Q: An arginine on a target loop sits where the heavy and light chains of an antibody Fv meet. The target is the KH type-2 domain of small ribosomal subunit protein uS3 from Methanothermobacter thermautotrophicus.

The target sequence: IDEYLEKELERAGYGGMDVQVTPMGTMVVVYAERPGMVIGRGGKTVRAITQKLKNKFDLENPQVEVKEVD

The starting antibody: VH: EVQLVESGGGLVQPGRSLRLSCTASGFTLSKYFFSWVRQAPGKGLEWVAEIEDNGNLIHTEYAESVKGRFTISRDDSKSIVYLQMNSLRTEDTALYYCTRIDQSYDSSTGTVYFYMDVWGKGTTVTVSS VL: DIQMTQSPSSVSASVGDRVTITCRASQSVSKYFNWYQQKPGKAPKLLIYAASRLQSGVPSRFSGSGSGTDFTLTISSLQPEDFASYFCQQTYGLTITFGGGTKVEME

Predicted structure:
């Protein structure tokens, strides 16, 4: 997951990720210098990332949260 | 010093094509998204297209009036944003602005806001028989 | 597309007047909403983003308010350089749309 996100989010200033498994699904926290480039207008980029994570890594109910790296 | 300069406008007949260029300087293009906005003579602003490129994930969106005819693209190695305009119509006559899209992230809500913080002077496209 | 209806289409005012411009969206746009100023022969300039946040370098006499469908731009004391056209913009929808503009001109 980390290698995939590092490649996909280079321009966003990818700062790593954390995975948290919960009873409701898998939370992927993505750190970026430019969170808006991960999220995109209307959230369309982060939804695309979430779907790719689900399909590529077989995650159950994945959710992506984006946080700023200062 | 941050600047956007449009070029490639001109007089063309309906059905023909033009490619507009937007040359950017004074900032790092890869940190921003871009759009084109047009203004017909004496009229208001009409958004045309946007490009959101974060490296390997590229999203483009178009106004319904230009969808299928116009294509926005960018070449960061040349610091240029393009608008390819095919099958031009008289209603495409306007001053075309290139815009830089900046962002503001609200860490308390996780919300991001986008806005056009830098505009070029525009390049004129006239589509007439 | 989300329609943005600005009113009034024009207003005549004097230096020192309080000027209020409104913009109504055809559906909720939350706070994904901006204001731009355009002087004759010039490109537009960003004034306010996120409905109420002032862009750097914009005088404090400009303020914005609203959320959802109804938005207001207020100039608390009109200055000579404020005679211009003003445009609202929503960025919530799939497509971006502007209001029709409001021309603020000298009485």
């Amino acid at each position: 997951i980390d290698e995939y996100l590092e490649k996909e989010l280079e321009r966003a200033g990818y700062g790593g990720m954390d995975v948290q498994v919960t009873p409701m699904g898998t939370m992927v926290v993505v750190y970026a210098e430019r969170p808006g480039m991960v999220i995109g207008r209307g959230g369309k980029t982060v939804r695309a990332i979430t779907q790719k994570l689900k399909n590529k890594f077989d995650l159950e109910n994945p959710q992506v949260e984006v946080k700023e790296v200062d | 010093e941050v600047q956007l300069v449009e070029s490639g406008g001109g007089l063309v007949q309906p059905g023909r094509s033009l490619r507009l260029s937007c040359t950017a300087s004074g900032f790092t293009l890869s940190k921003y998204f871009f759009s084109w906005v047009r203004q017909a003579p004496g009229k208001g602003l009409e958004w045309v297209a946007e490009i959101e490129d974060n490296g390997n994930l590229i999203h483009t969106e178009y106004a319904e009036s230009v969808k299928g005819r116009f294509t926005i693209s960018r070449d960061d190695s040349k610091s240029i944003v393009y608008l390819q305009m095919n099958s031009l119509r008289t209603e495409d006559t306007a001053l075309y602005y290139c815009t830089r899209i900046d962002q503001s992230y609200d860490s308390s809500t996780g919300t991001v806001y986008f806005y056009m913080d830098v505009w070029g002077k525009g390049t004129t496209v006239t589509v007439s028989s | 597309d989300i329609q943005m209806t600005q009113s009034p289409s024009s207003v005549s005012a004097s230096v020192g007047d309080r000027v209020t411009i409104t913009c109504r969206a055809s559906q909720s746009v939350s706070k994904y909403f901006n204001w731009y100023q355009q002087k004759p022969g010039k490109a537009p300039k960003l004034l306010i983003y996120a409905a109420s946040r002032l862009q750097s370098g914009v005088p404090s006499r400009f303020s914005g308010s609203g959320s959802g469908t109804d938005f207001t731009l207020t100039i608390s004391s009109l200055q000579p350089e404020d005679f211009a056209s003003y445009f609202c913009q929503q960025t919530y929808g799939l497509t971006i749309t502007f209001g029709g503009g409001t021309k603020v001109e000298m009485e």

How do they fit together?

A: That residue, target Arg41, forms a salt bridge with heavy Glu50 and hydrogen bonds with the light CDR3 backbone. The heavy chain also reaches target Arg11 and the stretch from Arg34 to Gly40. Numbering runs sequentially along each chain and follows no antibody scheme. All structures and outcomes here are computed rather than measured, so they may be mistaken.

Q: What does heavy Glu52Gly, in CDR2, do?

A: It underperforms the start in silico. Glutamate lies against target Arg41 and hydrogen bonds to its backbone, whereas glycine makes no lasting contact. The pose also changes, so the cost may extend beyond this position. The start remains the working design.

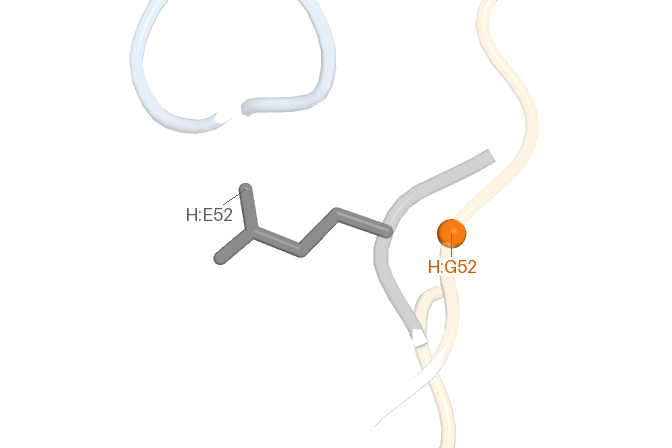
Heavy Glu52Gly, with the old binder laid onto the new pose; close-ups show old side chains in gray, new ones in orange and any target residues in blue. Throughout, dashed lines are the polar contacts of just the one model drawn; the discussion ignores those that don't recur across predictions.

Q: And heavy Phe33Arg, in CDR1?

A: The modelled interaction gets much weaker, and the edit is dropped. Phenylalanine rests on target Met37, while arginine only grazes target Gly40 and Arg41. Hydrogen bonds appear elsewhere, but probably cannot offset losing a nonpolar contact and bringing positive charge to a basic patch.

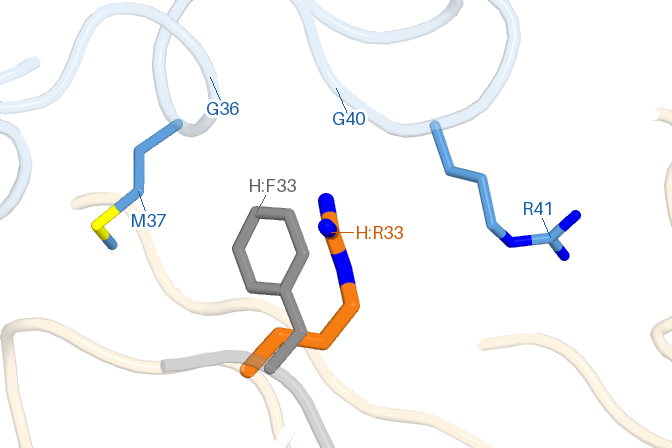
Heavy Phe33Arg with target Gly36, Met37, Gly40 and Arg41.

Q: How does heavy His59Arg fare in CDR2?

A: It is predicted to be tolerated, without a gain, so histidine stays. Histidine touches target Lys44 and Thr45. Arginine keeps the Lys44 contact but sits near the like charges of target Arg41 and Lys44, and heavy Glu50 loses its salt bridge to the latter. The contacts do not explain why this costs so little.

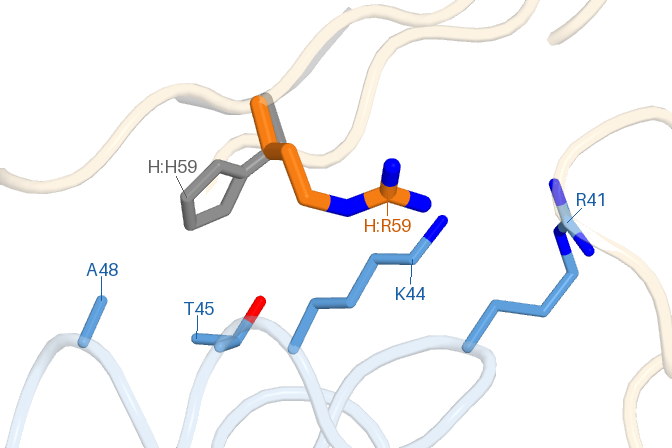
Heavy His59Arg with target Arg41, Lys44, Thr45 and Ala48.

Q: What about heavy Gly55Lys, in the same loop?

A: This candidate is level with the working design in silico and is not kept. Glycine skims target Arg11, and lysine only brushes target Lys7, Glu8 and Arg11. Heavy Asn56 gains a hydrogen bond to target Glu8, with no evident benefit.

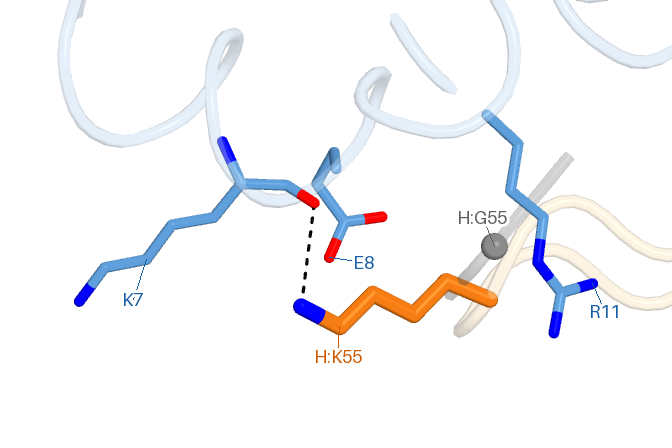
Heavy Gly55Lys with target Lys7, Glu8 and Arg11.

Q: What comes of heavy Asp53Glu, nearby?

A: The modelled interaction is about as strong as before, and aspartate stays. Both acids form a salt bridge with target Arg11, and the longer glutamate also lies against it, while heavy Leu57 loses contact with target Lys52. Either length seems to serve the charge pair.

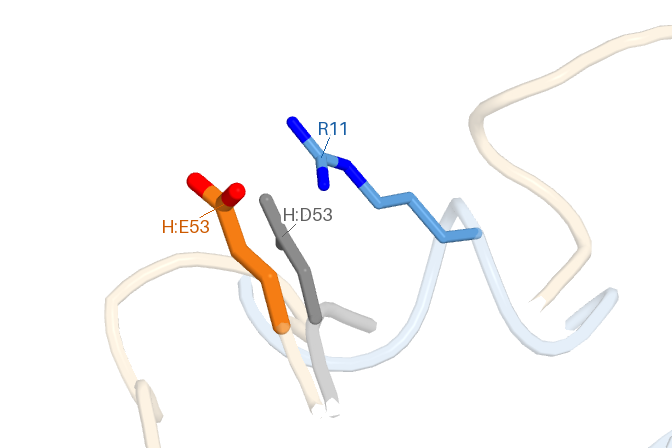
Heavy Asp53Glu with target Arg11.

Q: On the light chain, what does Tyr92Trp do in CDR3?

A: It makes little difference in silico and is left out. Either ring only brushes target Arg41. This loop hydrogen bonds to that arginine through its backbone, which may explain why the choice of ring matters little.

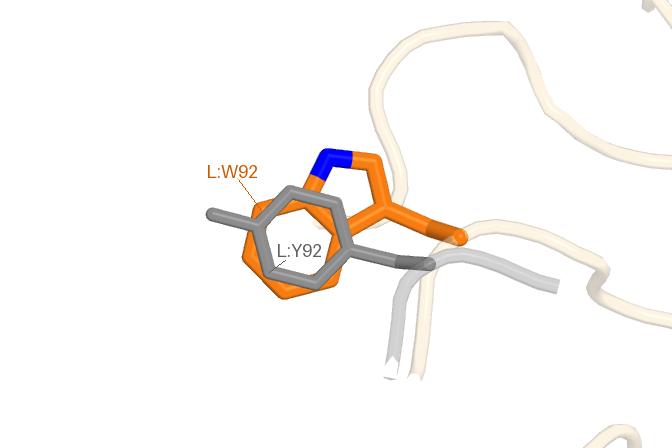
Light Tyr92Trp in close-up.

Q: And heavy Phe114Asp, in CDR3?

A: That edit is predicted to be damaging, so phenylalanine stays. The ring covers target Gly36, Gly40 and Arg41, while aspartate touches only Arg41 and forms no salt bridge. Glycines leave the backbone exposed, and a broad ring probably suits that surface better than a short acid does.

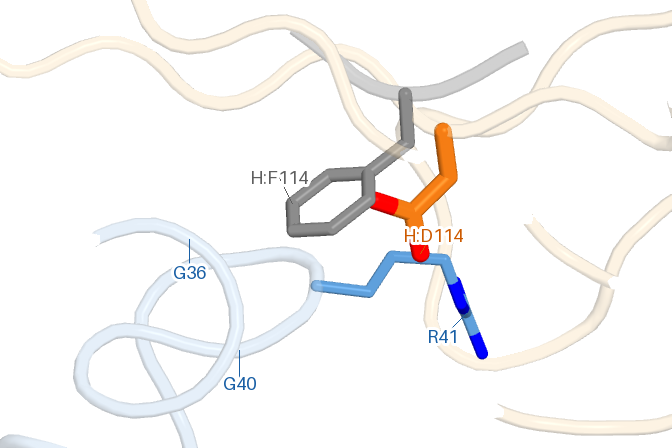
Heavy Phe114Asp with target Gly36, Gly40 and Arg41.

Q: How does heavy Asn54Leu fare in CDR2?

A: It outperforms the working design in silico and takes its place. Asparagine touches target Met37 and hydrogen bonds to its backbone. Leucine gives up that bond and nestles against target Leu9 and Met37, suggesting that this spot rewards nonpolar contact. The bond from heavy Asn56 to target Glu8 appears too, but it also occurs in candidates that gain nothing.

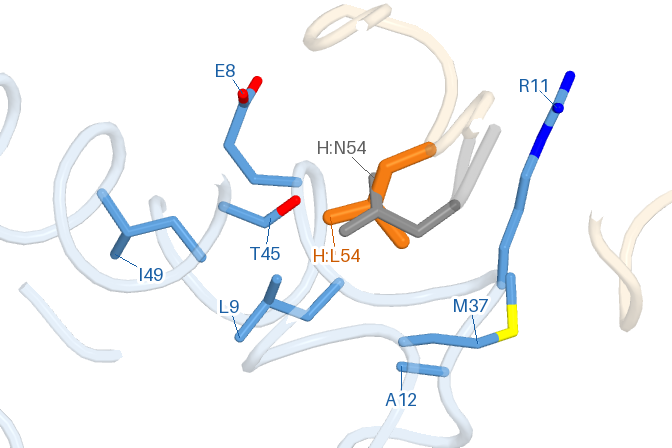
Heavy Asn54Leu with nearby target residues, including Leu9 and Met37.

Q: With heavy Leu54 in place, what does heavy Phe114Ala do?

A: The modelled interaction gets weaker, and the edit is discarded. Like aspartate, alanine keeps contact with target Arg41 but loses target Gly36 and Gly40. Contacts also shift around heavy CDR2, though the shared loss points to the missing ring as the likelier cause.

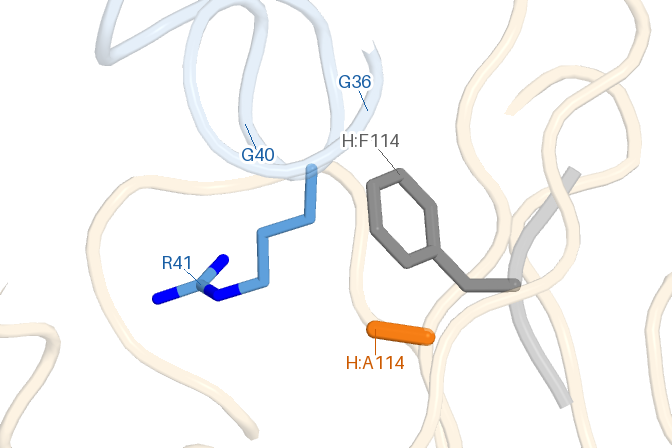
Heavy Phe114Ala with target Gly36, Gly40 and Arg41.

Q: What about heavy Gln103Ser, also in CDR3?

A: It is predicted to be advantageous and joins heavy Leu54 in the working design. Glutamine lies against target Arg34 and Gly36 and hydrogen bonds to the Gly36 backbone. Serine hardly reaches Gly36, and heavy Leu54 loses its contact with target Leu9. These losses do not explain the gain; a smaller residue might let the loop settle more easily.

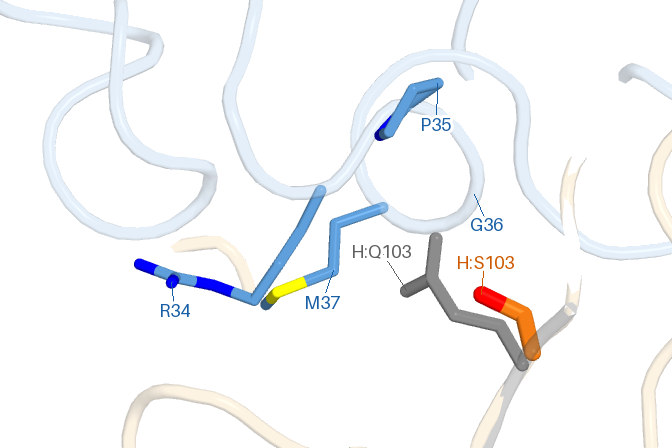
Heavy Gln103Ser with target Arg34, Pro35, Gly36 and Met37.

Q: And heavy Phe114Tyr?

A: Tyrosine is predicted to be tolerated but no better, so it is not adopted. It preserves the ring contacts with target Gly36, Gly40 and Arg41 and adds hydrogen bonds to both glycine backbones. Elsewhere, heavy Leu54 regains target Leu9 and heavy Tyr105 loses target Ile39. The ring seems to be what counts, and the new bonds may only repay the hydroxyl's lost bonds to water.

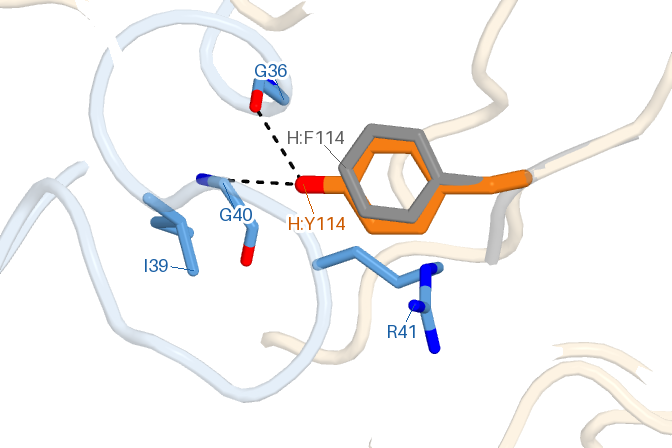
Heavy Phe114Tyr with target Gly36, Ile39, Gly40 and Arg41.

Q: What happens with light Thr95Gln, in CDR3?

A: The modelled interaction is essentially unchanged, and threonine stays. It has only a glancing contact with target Arg41, and glutamine has no steady partner on the target, so there is probably little to lose here.

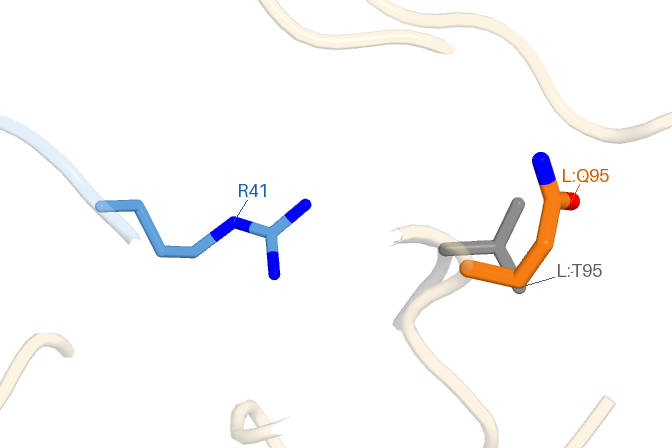
Light Thr95Gln with target Arg41.

Q: How does heavy Val112Leu do in CDR3?

A: This candidate underperforms in silico and is set aside. Both side chains sit against target Gly36 and Ile39, but with leucine, heavy Tyr105 loses its contact with target Glu68. The extra bulk may nudge a loop that already fits closely.

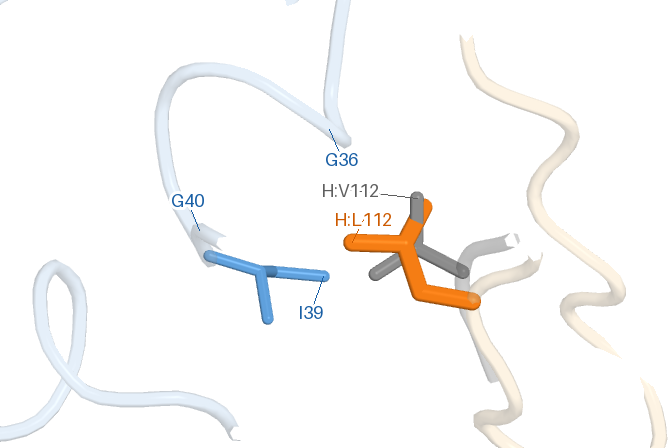
Heavy Val112Leu with target Gly36, Ile39 and Gly40.

Q: What about heavy Tyr32Phe, in CDR1?

A: In silico it roughly matches the working design, which keeps tyrosine. Both rings merely skim target Met37, so the hydroxyl appears to contribute little to the interface.

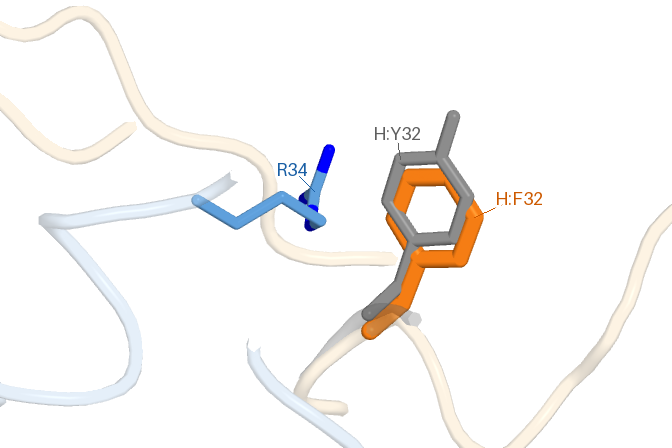
Heavy Tyr32Phe with target Arg34.

Q: What does heavy Leu54Phe do?

A: It is predicted to be severely damaging, and leucine is retained. In the working design leucine rests on target Met37, while phenylalanine reaches target Leu9, Arg11 and Ala12 as well. Heavy Asn56 no longer lies against target Glu8. The wider contact does not explain so large a drop, but the rigid ring may be too bulky for a spot that suits leucine.

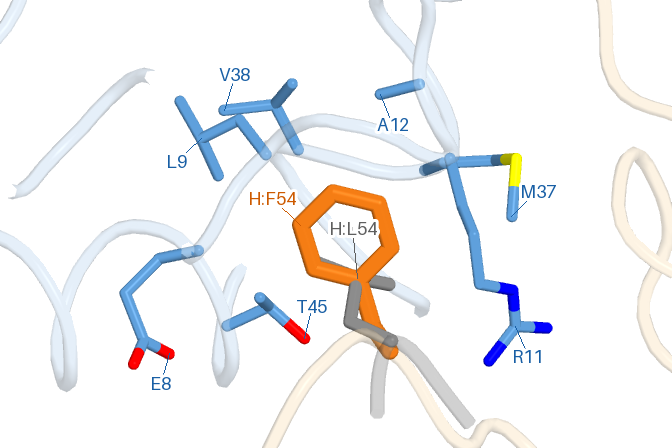
Heavy Leu54Phe with nearby target residues, including Leu9, Arg11, Ala12 and Met37.

Q: And heavy Gly110Glu, in CDR3?

A: The modelled interaction holds about steady, and the edit is not carried forward. Glycine grazes target Ile39, while glutamate comes near the like charge of target Glu65. Water may screen the repulsion at this edge of the site.

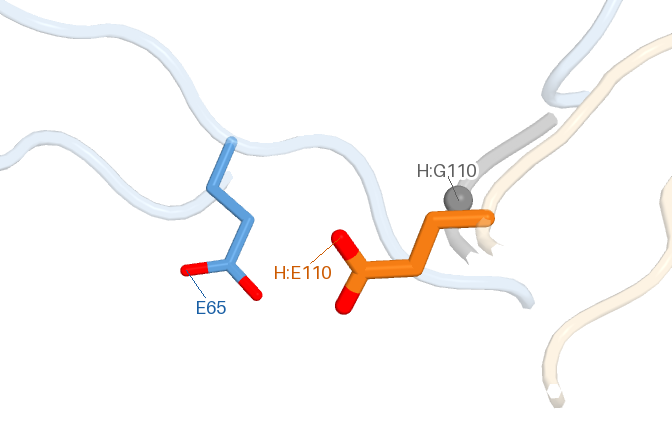
Heavy Gly110Glu with target Glu65.

Q: Which design comes out best overall?

A: The one carrying heavy Asn54Leu and heavy Gln103Ser. It far outperforms the start in silico, and its interface is predicted with confidence.

Its sequence: VH: EVQLVESGGGLVQPGRSLRLSCTASGFTLSKYFFSWVRQAPGKGLEWVAEIEDLGNLIHTEYAESVKGRFTISRDDSKSIVYLQMNSLRTEDTALYYCTRIDSSYDSSTGTVYFYMDVWGKGTTVTVSS VL: DIQMTQSPSSVSASVGDRVTITCRASQSVSKYFNWYQQKPGKAPKLLIYAASRLQSGVPSRFSGSGSGTDFTLTISSLQPEDFASYFCQQTYGLTITFGGGTKVEME

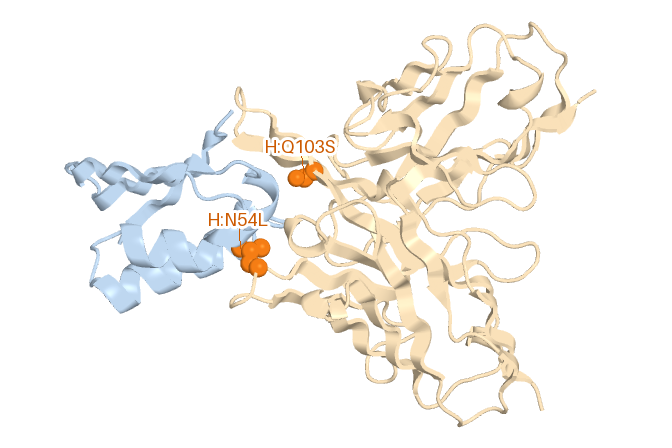
The whole final complex, with the target in pale blue, the binder in pale orange and the side chains changed by heavy Asn54Leu and Gln103Ser as orange spheres.

Q: So what does this target want from a binder?

A: The predictions favor acids facing its basic residues: heavy Glu50 and Glu52 at target Arg41 and Lys44, and heavy Asp76 with either acid at heavy 53 at target Arg11. The backbones of light Thr91, Gly93 and Leu94 also hold target Arg41, with light Ile96 alongside. For these light residues and heavy Glu50 and Asp76, the evidence is modelled contact alone.

Around those charges, they favor nonpolar side chains of fitting size. That means heavy Phe33 and Leu54 on target Met37, phenylalanine or tyrosine at heavy 114 over target Gly36 and Gly40, and compact heavy Val112 against target Ile39. Serine is preferred to glutamine at heavy 103. Heavy Leu57 and Tyr105 extend the modelled interface, though no candidate varies them.

They disfavor glycine at heavy 52, arginine at heavy 33, removing the ring at heavy 114, and enlarging heavy Leu54 to phenylalanine or heavy Val112 to leucine. Extra contacts or hydrogen bonds alone are a poor guide to stronger predicted binding here.